# Fitting a nanobody to a glycine-rich loop on SdpR

An isoleucine flanked by glycines sits in a loop of SdpR, a bacterial transcriptional repressor. That loop and the nearby helices form the site for this nanobody. All structures and binding effects here are computed predictions, not measurements.

Target: MARSPTTADAFAAIAEPRRREILGILAGGIGEAAERDVTWIVEELGWPQPQVSKHLGVLRKVGLVSVVRKGRRRMYSLNGEELRPVYEWVKAYERYWDHQLKRIKDRAEQMERESSLKERSSHSGRT

Starting nanobody: QVQLVESGGGLVQPGGSLRLSCAASRSISIFNVVGWYRQAPGKERESVASHSLFGYTEYADSVKGRFTISRDNAKNTVYLQMNSLKPEDTAVYYCTTRYFDSSDDSWGQGTQVTVSS

Here is the predicted structure of the unmutated complex.
């Protein structure tokens, strides 16, 4: 029986980049609630099936994905709500990152503004 | 609820480019699934591009290699760069977002893109 992930379990599971990619494709696009079998996931990612199955096992054990049997296929889906410990942890530090990101943002906006002005000048010059 | 406002649509010749912007009223993060949908007259709404959890991107086959979704979380803005535009891309484009633990989507009002000679 899988337990709800603790903060430690959720962070440990997503520390591996490949597991983050699996979660990303299972989340899908807006309005595309996805139940996917292993074959679909293998084809989407281009990874060997044993690797995909291993990572799905880790994600299932900590509760970040569920599996339901439909006929002869096992269908995996994201338990997005079980990411809440990660979200809450990050959110608690959001204020700190906003202060640090402001300085980075100001420089990025300066560079973007310079690029945008060049682009807009080119546009205006053609009409 | 997140309010979404699209901009950047317009009339463009085939082969041209446009960049759509979607301003969100609240912070968006890697925990928001964001996407672009489009609806041509008399057709069903279809997914164009999405930026899922942890930065995974997905594109409709008809736009792969031509469209790029991106976002700037500091500006609460999502972008769709559309290159090599075709008449078939003519549609109203909608920005959408969904929080990681919600089944409900937030939708913008849409912006018209017209690709015509």
């Amino acid at each position: 029986m899988a337990r709800s992930p603790t903060t430690a379990d959720a962070f440990a599971a997503i520390a591996e980049p490949r597991r983050r990619e699996i979660l990303g494709i299972l989340a899908g696009g807006i309005g595309e609630a996805a139940e996917r079998d292993v074959t679909w996931i293998v084809e989407e990612l281009g990874w060997p099936q044993p690797q995909v199955s291993k990572h799905l096992g880790v994600l299932r054990k900590v509760g970040l994905v569920s599996v339901v049997r439909k006929g002869r296929r096992r269908m995996y889906s994201l338990n997005g709500e079980e990411l809440r410990p990660v979200y809450e942890w990050v959110k608690a530090y959001e204020r700190y990152w906003d202060h640090q990101l402001k300085r980075i943002k100001d420089r990025a906006e300066q560079m973007e503004r310079e690029s945008s002005l060049k682009e807009r000048s080119s546009h205006s010059g053609r009409t | 609820q997140v309010q979404l406002v699209e901009s950047g649509g317009g009339l463009v010749q085939p082969g041209g480019s446009l960049r759509l912007s979607c301003a969100a009223s609240r912070s968006i993060s890697i925990f928001n699934v964001v996407g672009w949908y489009r609806q041509a007259p008399g057709k069903e709404r279809e997914s164009v591009a999405s930026h899922s959890l942890f930065g995974y991107t997905e594109y409709a086959d008809s736009v792969k290699g031509r469209f790029t979704i991106s976002r700037d979380n500091a500006k609460n803005t999502v972008y769709l760069q559309m290159n090599s535009l075709k008449p078939e891309d003519t549609a109203v484009y909608y920005c959408t977002t969904r929080y990681f633990d919600s089944s409900d989507d937030s939708w913008g009002q849409g912006t018209q893109v017209t690709v015509s000679s």

Numbering runs sequentially along each chain, not by an antibody scheme. Each candidate changes the working design, the best nanobody so far, and is compared with it.

## Around the loop and its neighbouring helix

Q: Thr97 in CDR3 only grazes target Ile30. Is Thr97Ser predicted to be neutral for binding?

A: No, detrimental. No reliable pose emerges. So faint a contact hardly explains this, though threonine's branched side chain may support the nanobody's own structure.

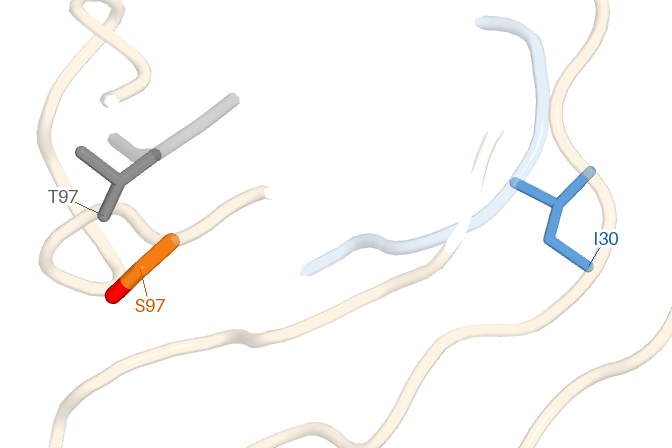
Thr97Ser beside target Ile30, with the old side chain gray, the new one orange and target residues blue. Each close-up shows one of several predicted models, with close polar atoms joined by dashes; some don't hold up in repeat predictions, and the text doesn't count them.

Q: Tyr56 in CDR2 rests on target Gly24 and Ile25 and hydrogen-bonds to Glu44. Is Tyr56Met likely to harm binding?

A: Yes, likely very harmful. The model cannot place the binder confidently. Flexible methionine offers neither the flat ring nor the hydroxyl that seem to suit this helix surface.

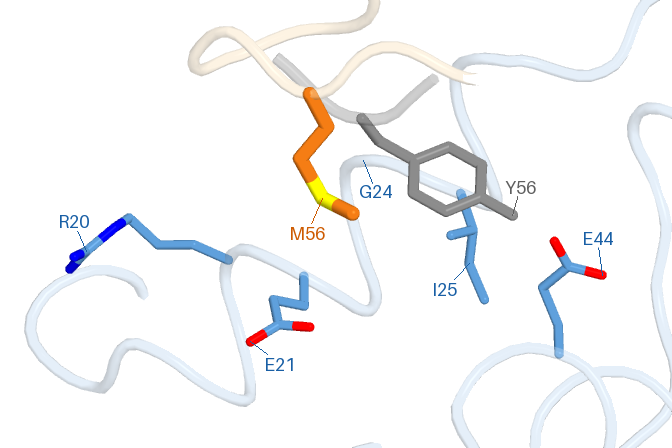
Tyr56Met with target Glu21, Gly24, Ile25 and Glu44.

Q: Ser52 in CDR2 hydrogen-bonds to the target backbone at Gly24 and Gly28. Arg98 in CDR3 does so at Ala27 and Gly29, and touches Ile30. Is Ser52Phe + Arg98Asn a stronger predicted binder?

A: No, far weaker, with no dependable pose. Phenylalanine cannot make serine's bonds and asparagine lacks arginine's reach, so either could be responsible.

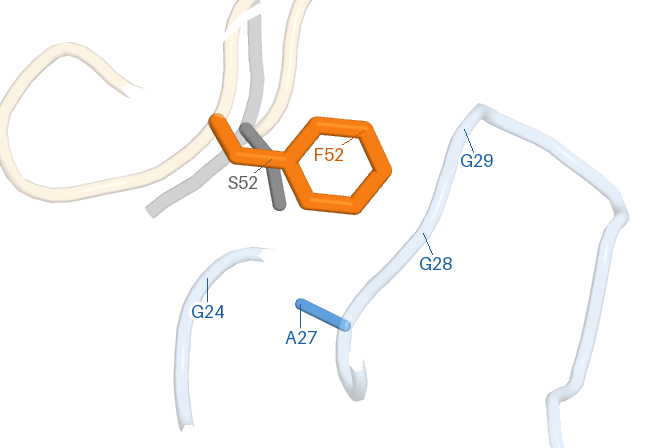
Ser52Phe laid onto the earlier pose, with target Gly24, Ala27, Gly28 and Gly29.

Q: Glu58 in CDR2 lies near the like-charged target Glu32. What's the verdict on Glu58Leu?

A: Favourable: predicted binding improves, and this becomes the working design. Leu58 settles against target Gly28, while binder Tyr56 gains contact with target Glu21 and Leu45. Trading repulsion for packing probably helps.

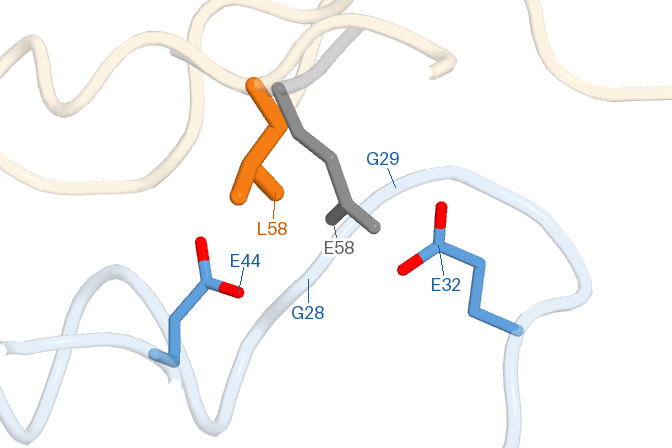
Glu58Leu with target Gly28, Gly29, Glu32 and Glu44.

Q: Ser52 bonds to the target backbone, and Tyr56 now spans target Glu21, Gly24, Ile25 and Leu45. Is predicted binding worse or better with Ser52Arg + Tyr56His?

A: Worse. Arg52 forms a salt bridge with target Glu32 but gives up the backbone bonds, and His56 keeps only Ile25. Binder Asp101 also loses its bridge to target Arg84. The new charge pair apparently cannot cover these losses.

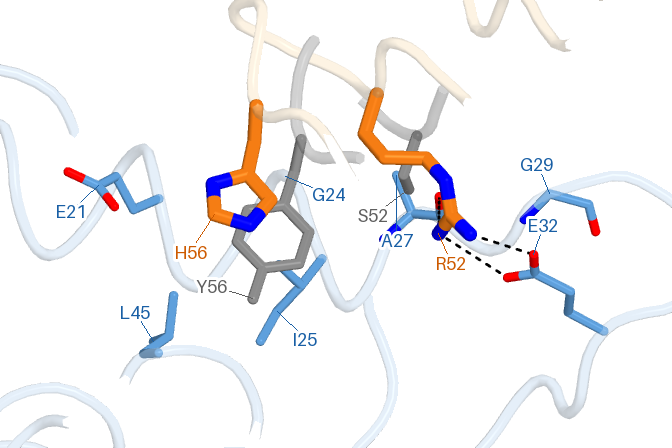
Ser52Arg + Tyr56His with target Gly24, Ile25, Glu32 and Leu45.

## The helix surfaces

Q: Phe54 in CDR2 nestles among target Ile14, Arg20, Leu23 and Leu83. Could you check whether Phe54Trp makes a better predicted binder?

A: It makes a poorer one. Tryptophan keeps Ile14 and Arg20 but loses both leucines, suggesting that the larger ring cannot seat as deeply.

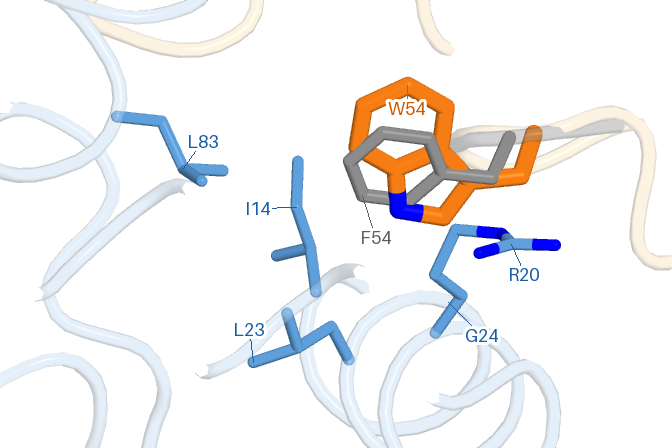
Phe54Trp with target Ile14, Arg20, Leu23 and Leu83.

Q: Phe31 in CDR1 covers target Val86, Tyr87 and Val90, while Tyr56 lies over target Gly24 and Ile25. Is Phe31Arg + Tyr56Phe neutral in the prediction?

A: No, strongly detrimental, and the pose becomes uncertain. A charge on a hydrophobic patch is a plausible cause, but the missing tyrosine hydroxyl may also matter.

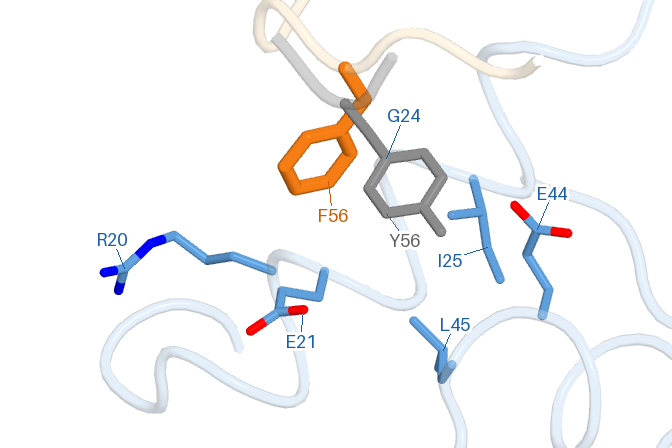
Tyr56Phe with target Glu21, Gly24, Ile25, Glu44 and Leu45.

## CDR3 and the loop

Q: In the working design, Arg98 hydrogen-bonds to the backbone of target Ala27. Is Arg98Asp likely to hurt binding?

A: Yes, likely severely. No convincing complex forms. Aspartate is short and cannot donate a hydrogen bond to a backbone carbonyl. Both candidates that replace Arg98 shorten it, so reach probably matters.

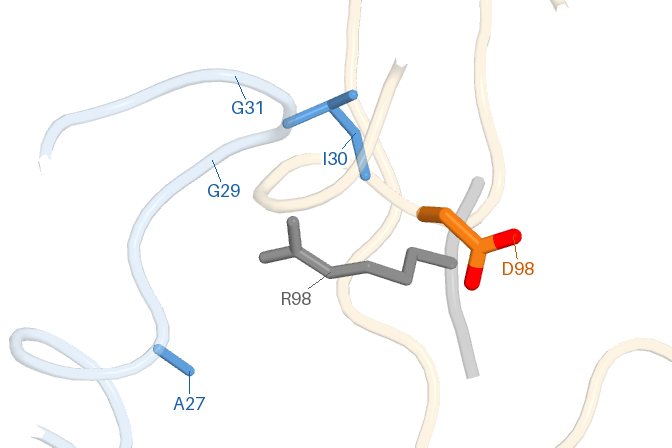
Arg98Asp laid onto the earlier pose, with target Ala27, Gly29, Ile30 and Gly31.

Q: In CDR3, Thr96 touches target Ile30, and Ser103 has no lasting target contact. Is Thr96Ser + Ser103Arg predicted to bind more strongly?

A: Yes, and both changes carry forward. Ser96 still touches Ile30, and Arg103 finds no steady partner. The contacts do not explain the gain or show which change supplies it.

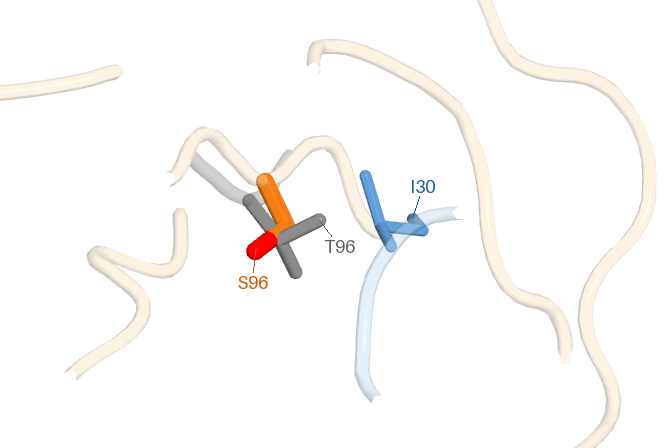
Thr96Ser beside target Ile30.

## CDR1 and CDR2

Q: In CDR1, Phe31 lies on target Val86, Tyr87 and Val90, and Gly35 brushes target Ile30. What's the verdict on Phe31Val + Gly35Glu?

A: Unfavourable, with much weaker predicted binding. Val31 loses Val86, Glu35 bonds to the backbone of target Gly29, and the pose shifts. New hydrogen bonds reach target Glu94, but binder Val33 and Tyr37 no longer pack against Ile30. Crowding by Glu35, the smaller Val31, or both may be responsible.

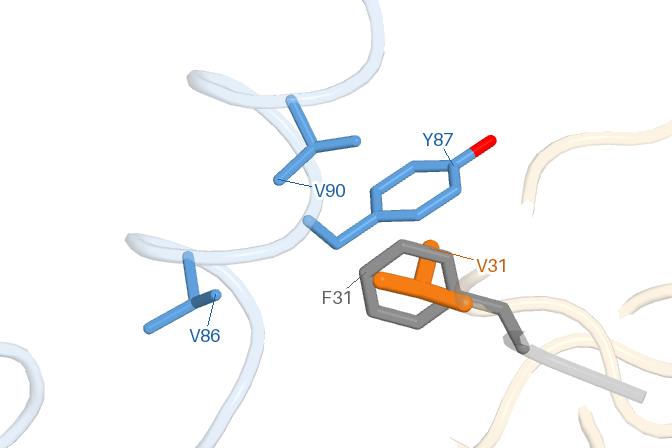
Phe31Val with target Val86, Tyr87 and Val90.

Q: Ser50 in CDR2 touches target Gly29 and bonds to the Ile30 backbone, while Ser52 bonds to target Gly24 and Gly28. Is modelled binding worse or better with Ser50Gln + Ser52Phe?

A: Far worse, without a trustworthy pose. There is probably little room so close to the target backbone, although neither change is tested alone.

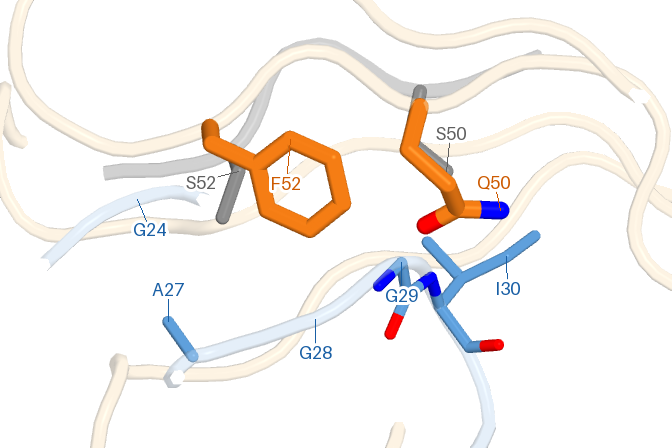
Ser50Gln + Ser52Phe laid onto the earlier pose, with target Gly24, Gly28, Gly29 and Ile30.

Q: Tyr56 contacts target Glu21, Gly24, Ile25 and Leu45. Would you check whether Tyr56Arg is the better predicted binder?

A: It is a much poorer one. Arg56 forms a salt bridge with target Glu44 but keeps only Ile25 of the old packing, and binder Ser52 loses its bond to Gly28. Broad coverage seems to matter more here than charge pairing.

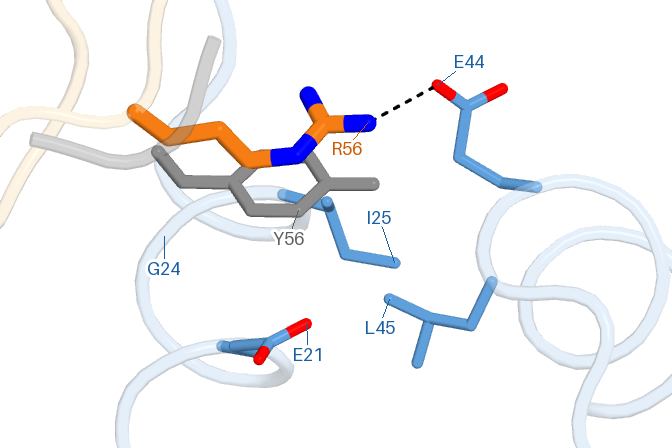
Tyr56Arg with target Glu21, Gly24, Ile25, Glu44 and Leu45.

Q: Leu58 sits against target Gly28. Is Leu58Glu expected to be neutral?

A: No, highly detrimental. The model settles on no clear pose. Restoring the original glutamate presumably restores repulsion near target Glu32, consistent with the earlier gain from leucine.

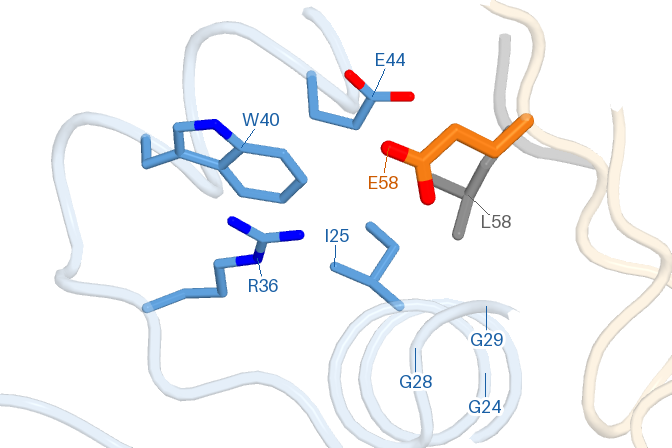
Leu58Glu with target Gly28, Gly29, Arg36 and Glu44.

Q: Val33 in CDR1 fits against target Gly29 and Ile30. Is Val33Phe likely to harm binding?

A: Yes, likely very harmful. Phe33 touches target Gly28 instead, and binder Ser96 loses Ile30. The ring seems too bulky to preserve the close fit.

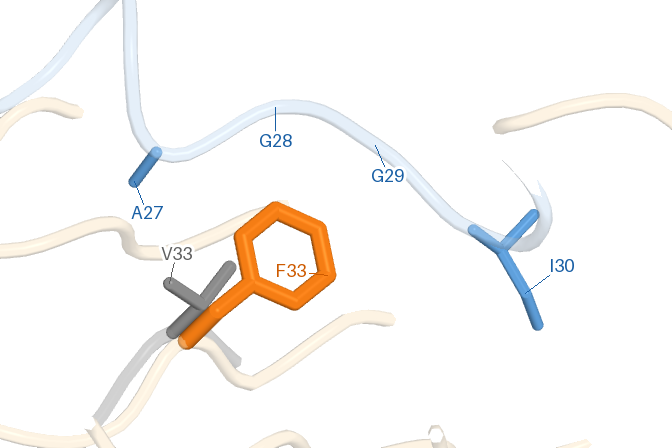
Val33Phe with target Ala27, Gly28, Gly29 and Ile30.

## The edges of the interface

Q: Neither Ser27 in CDR1 nor Tyr99 in CDR3 holds a steady target contact in the working design. Is Ser27Arg + Tyr99Leu a stronger predicted binder?

A: Yes, stronger, and both changes stay. Arg27 forms salt bridges with target Glu94 and Asp98, Leu99 meets target Tyr87, and binder Leu53 gains target Leu23 and Leu83. Charge pairing and hydrophobic packing could both contribute.

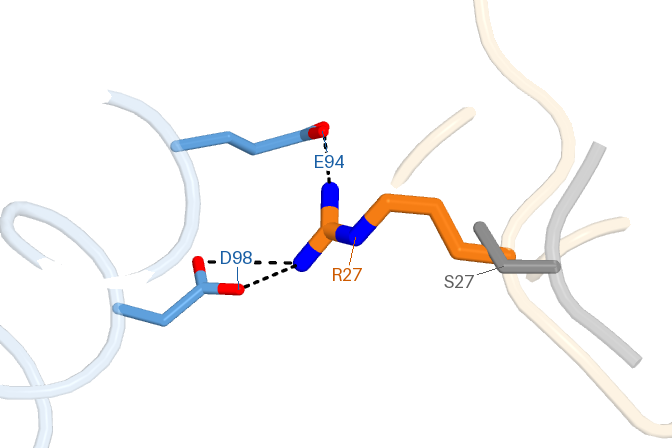
Ser27Arg with target Glu94 and Asp98.

Q: In CDR3, Ser102 has no stable target contact, and Asp105 touches target Ile30. What's the verdict on Ser102Gly + Asp105His?

A: Unfavourable, with weaker predicted binding. Neither new residue holds on to the target. Binder Arg103 ends up near the like-charged target Arg84, and Leu53 loses its leucine contacts. CDR3 may have rearranged.

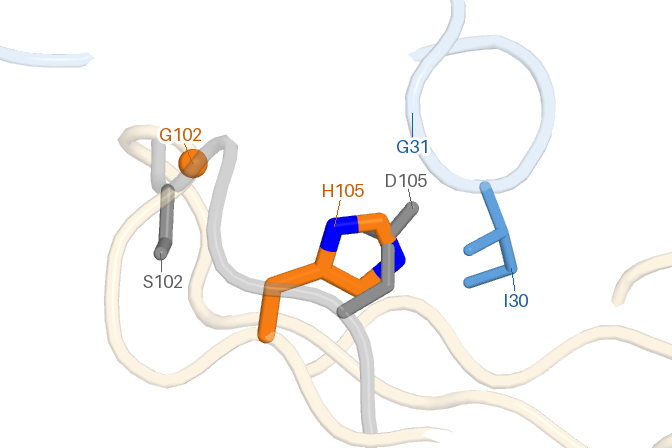
Ser102Gly + Asp105His with target Ile30 and Gly31.

## What SdpR wants from a binder

The best design carries Ser27Arg + Glu58Leu + Thr96Ser + Tyr99Leu + Ser103Arg. It has a confident modelled interface and is predicted to bind far better than the start.

Final nanobody: QVQLVESGGGLVQPGGSLRLSCAASRRISIFNVVGWYRQAPGKERESVASHSLFGYTLYADSVKGRFTISRDNAKNTVYLQMNSLKPEDTAVYYCSTRLFDSRDDSWGQGTQVTVSS

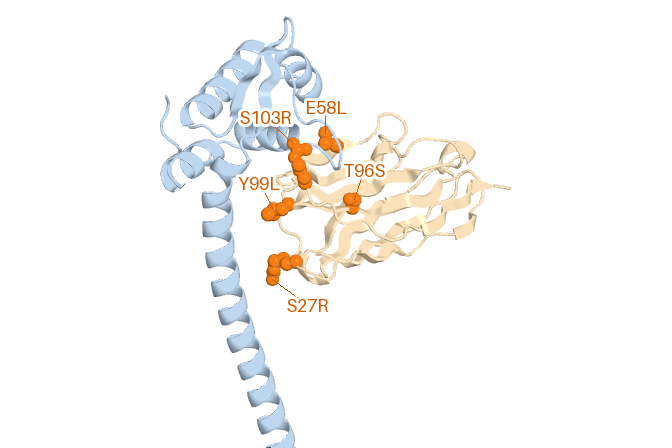
The final complex, target pale blue and binder pale orange, with side chains that differ from the start as orange spheres.

The predictions favor a close fit around target Ile30, which binder Val33, Tyr37, Ser96, Arg98, Asp105 and Trp107 surround. The neighbouring glycines leave the target backbone accessible, suiting a small hydrogen-bonding serine at binder position 52 and a long donor, arginine, at 98.

On the helices, the models favor phenylalanine at binder position 54 and tyrosine at 56. Binder Phe31, Leu99 and Phe100 cover the patch around target Tyr87, and an uncharged leucine suits binder position 58. Salt bridges fit at the edges, from binder Arg27 to target Glu94 and Asp98, and from binder Asp101 to target Arg84.

The predictions argue against extra bulk at binder positions 33 and 54, and probably 52, against acids at 58 and 98, and against trimming Thr97. They also disfavor gaining a salt bridge at the cost of existing packing or backbone hydrogen bonds.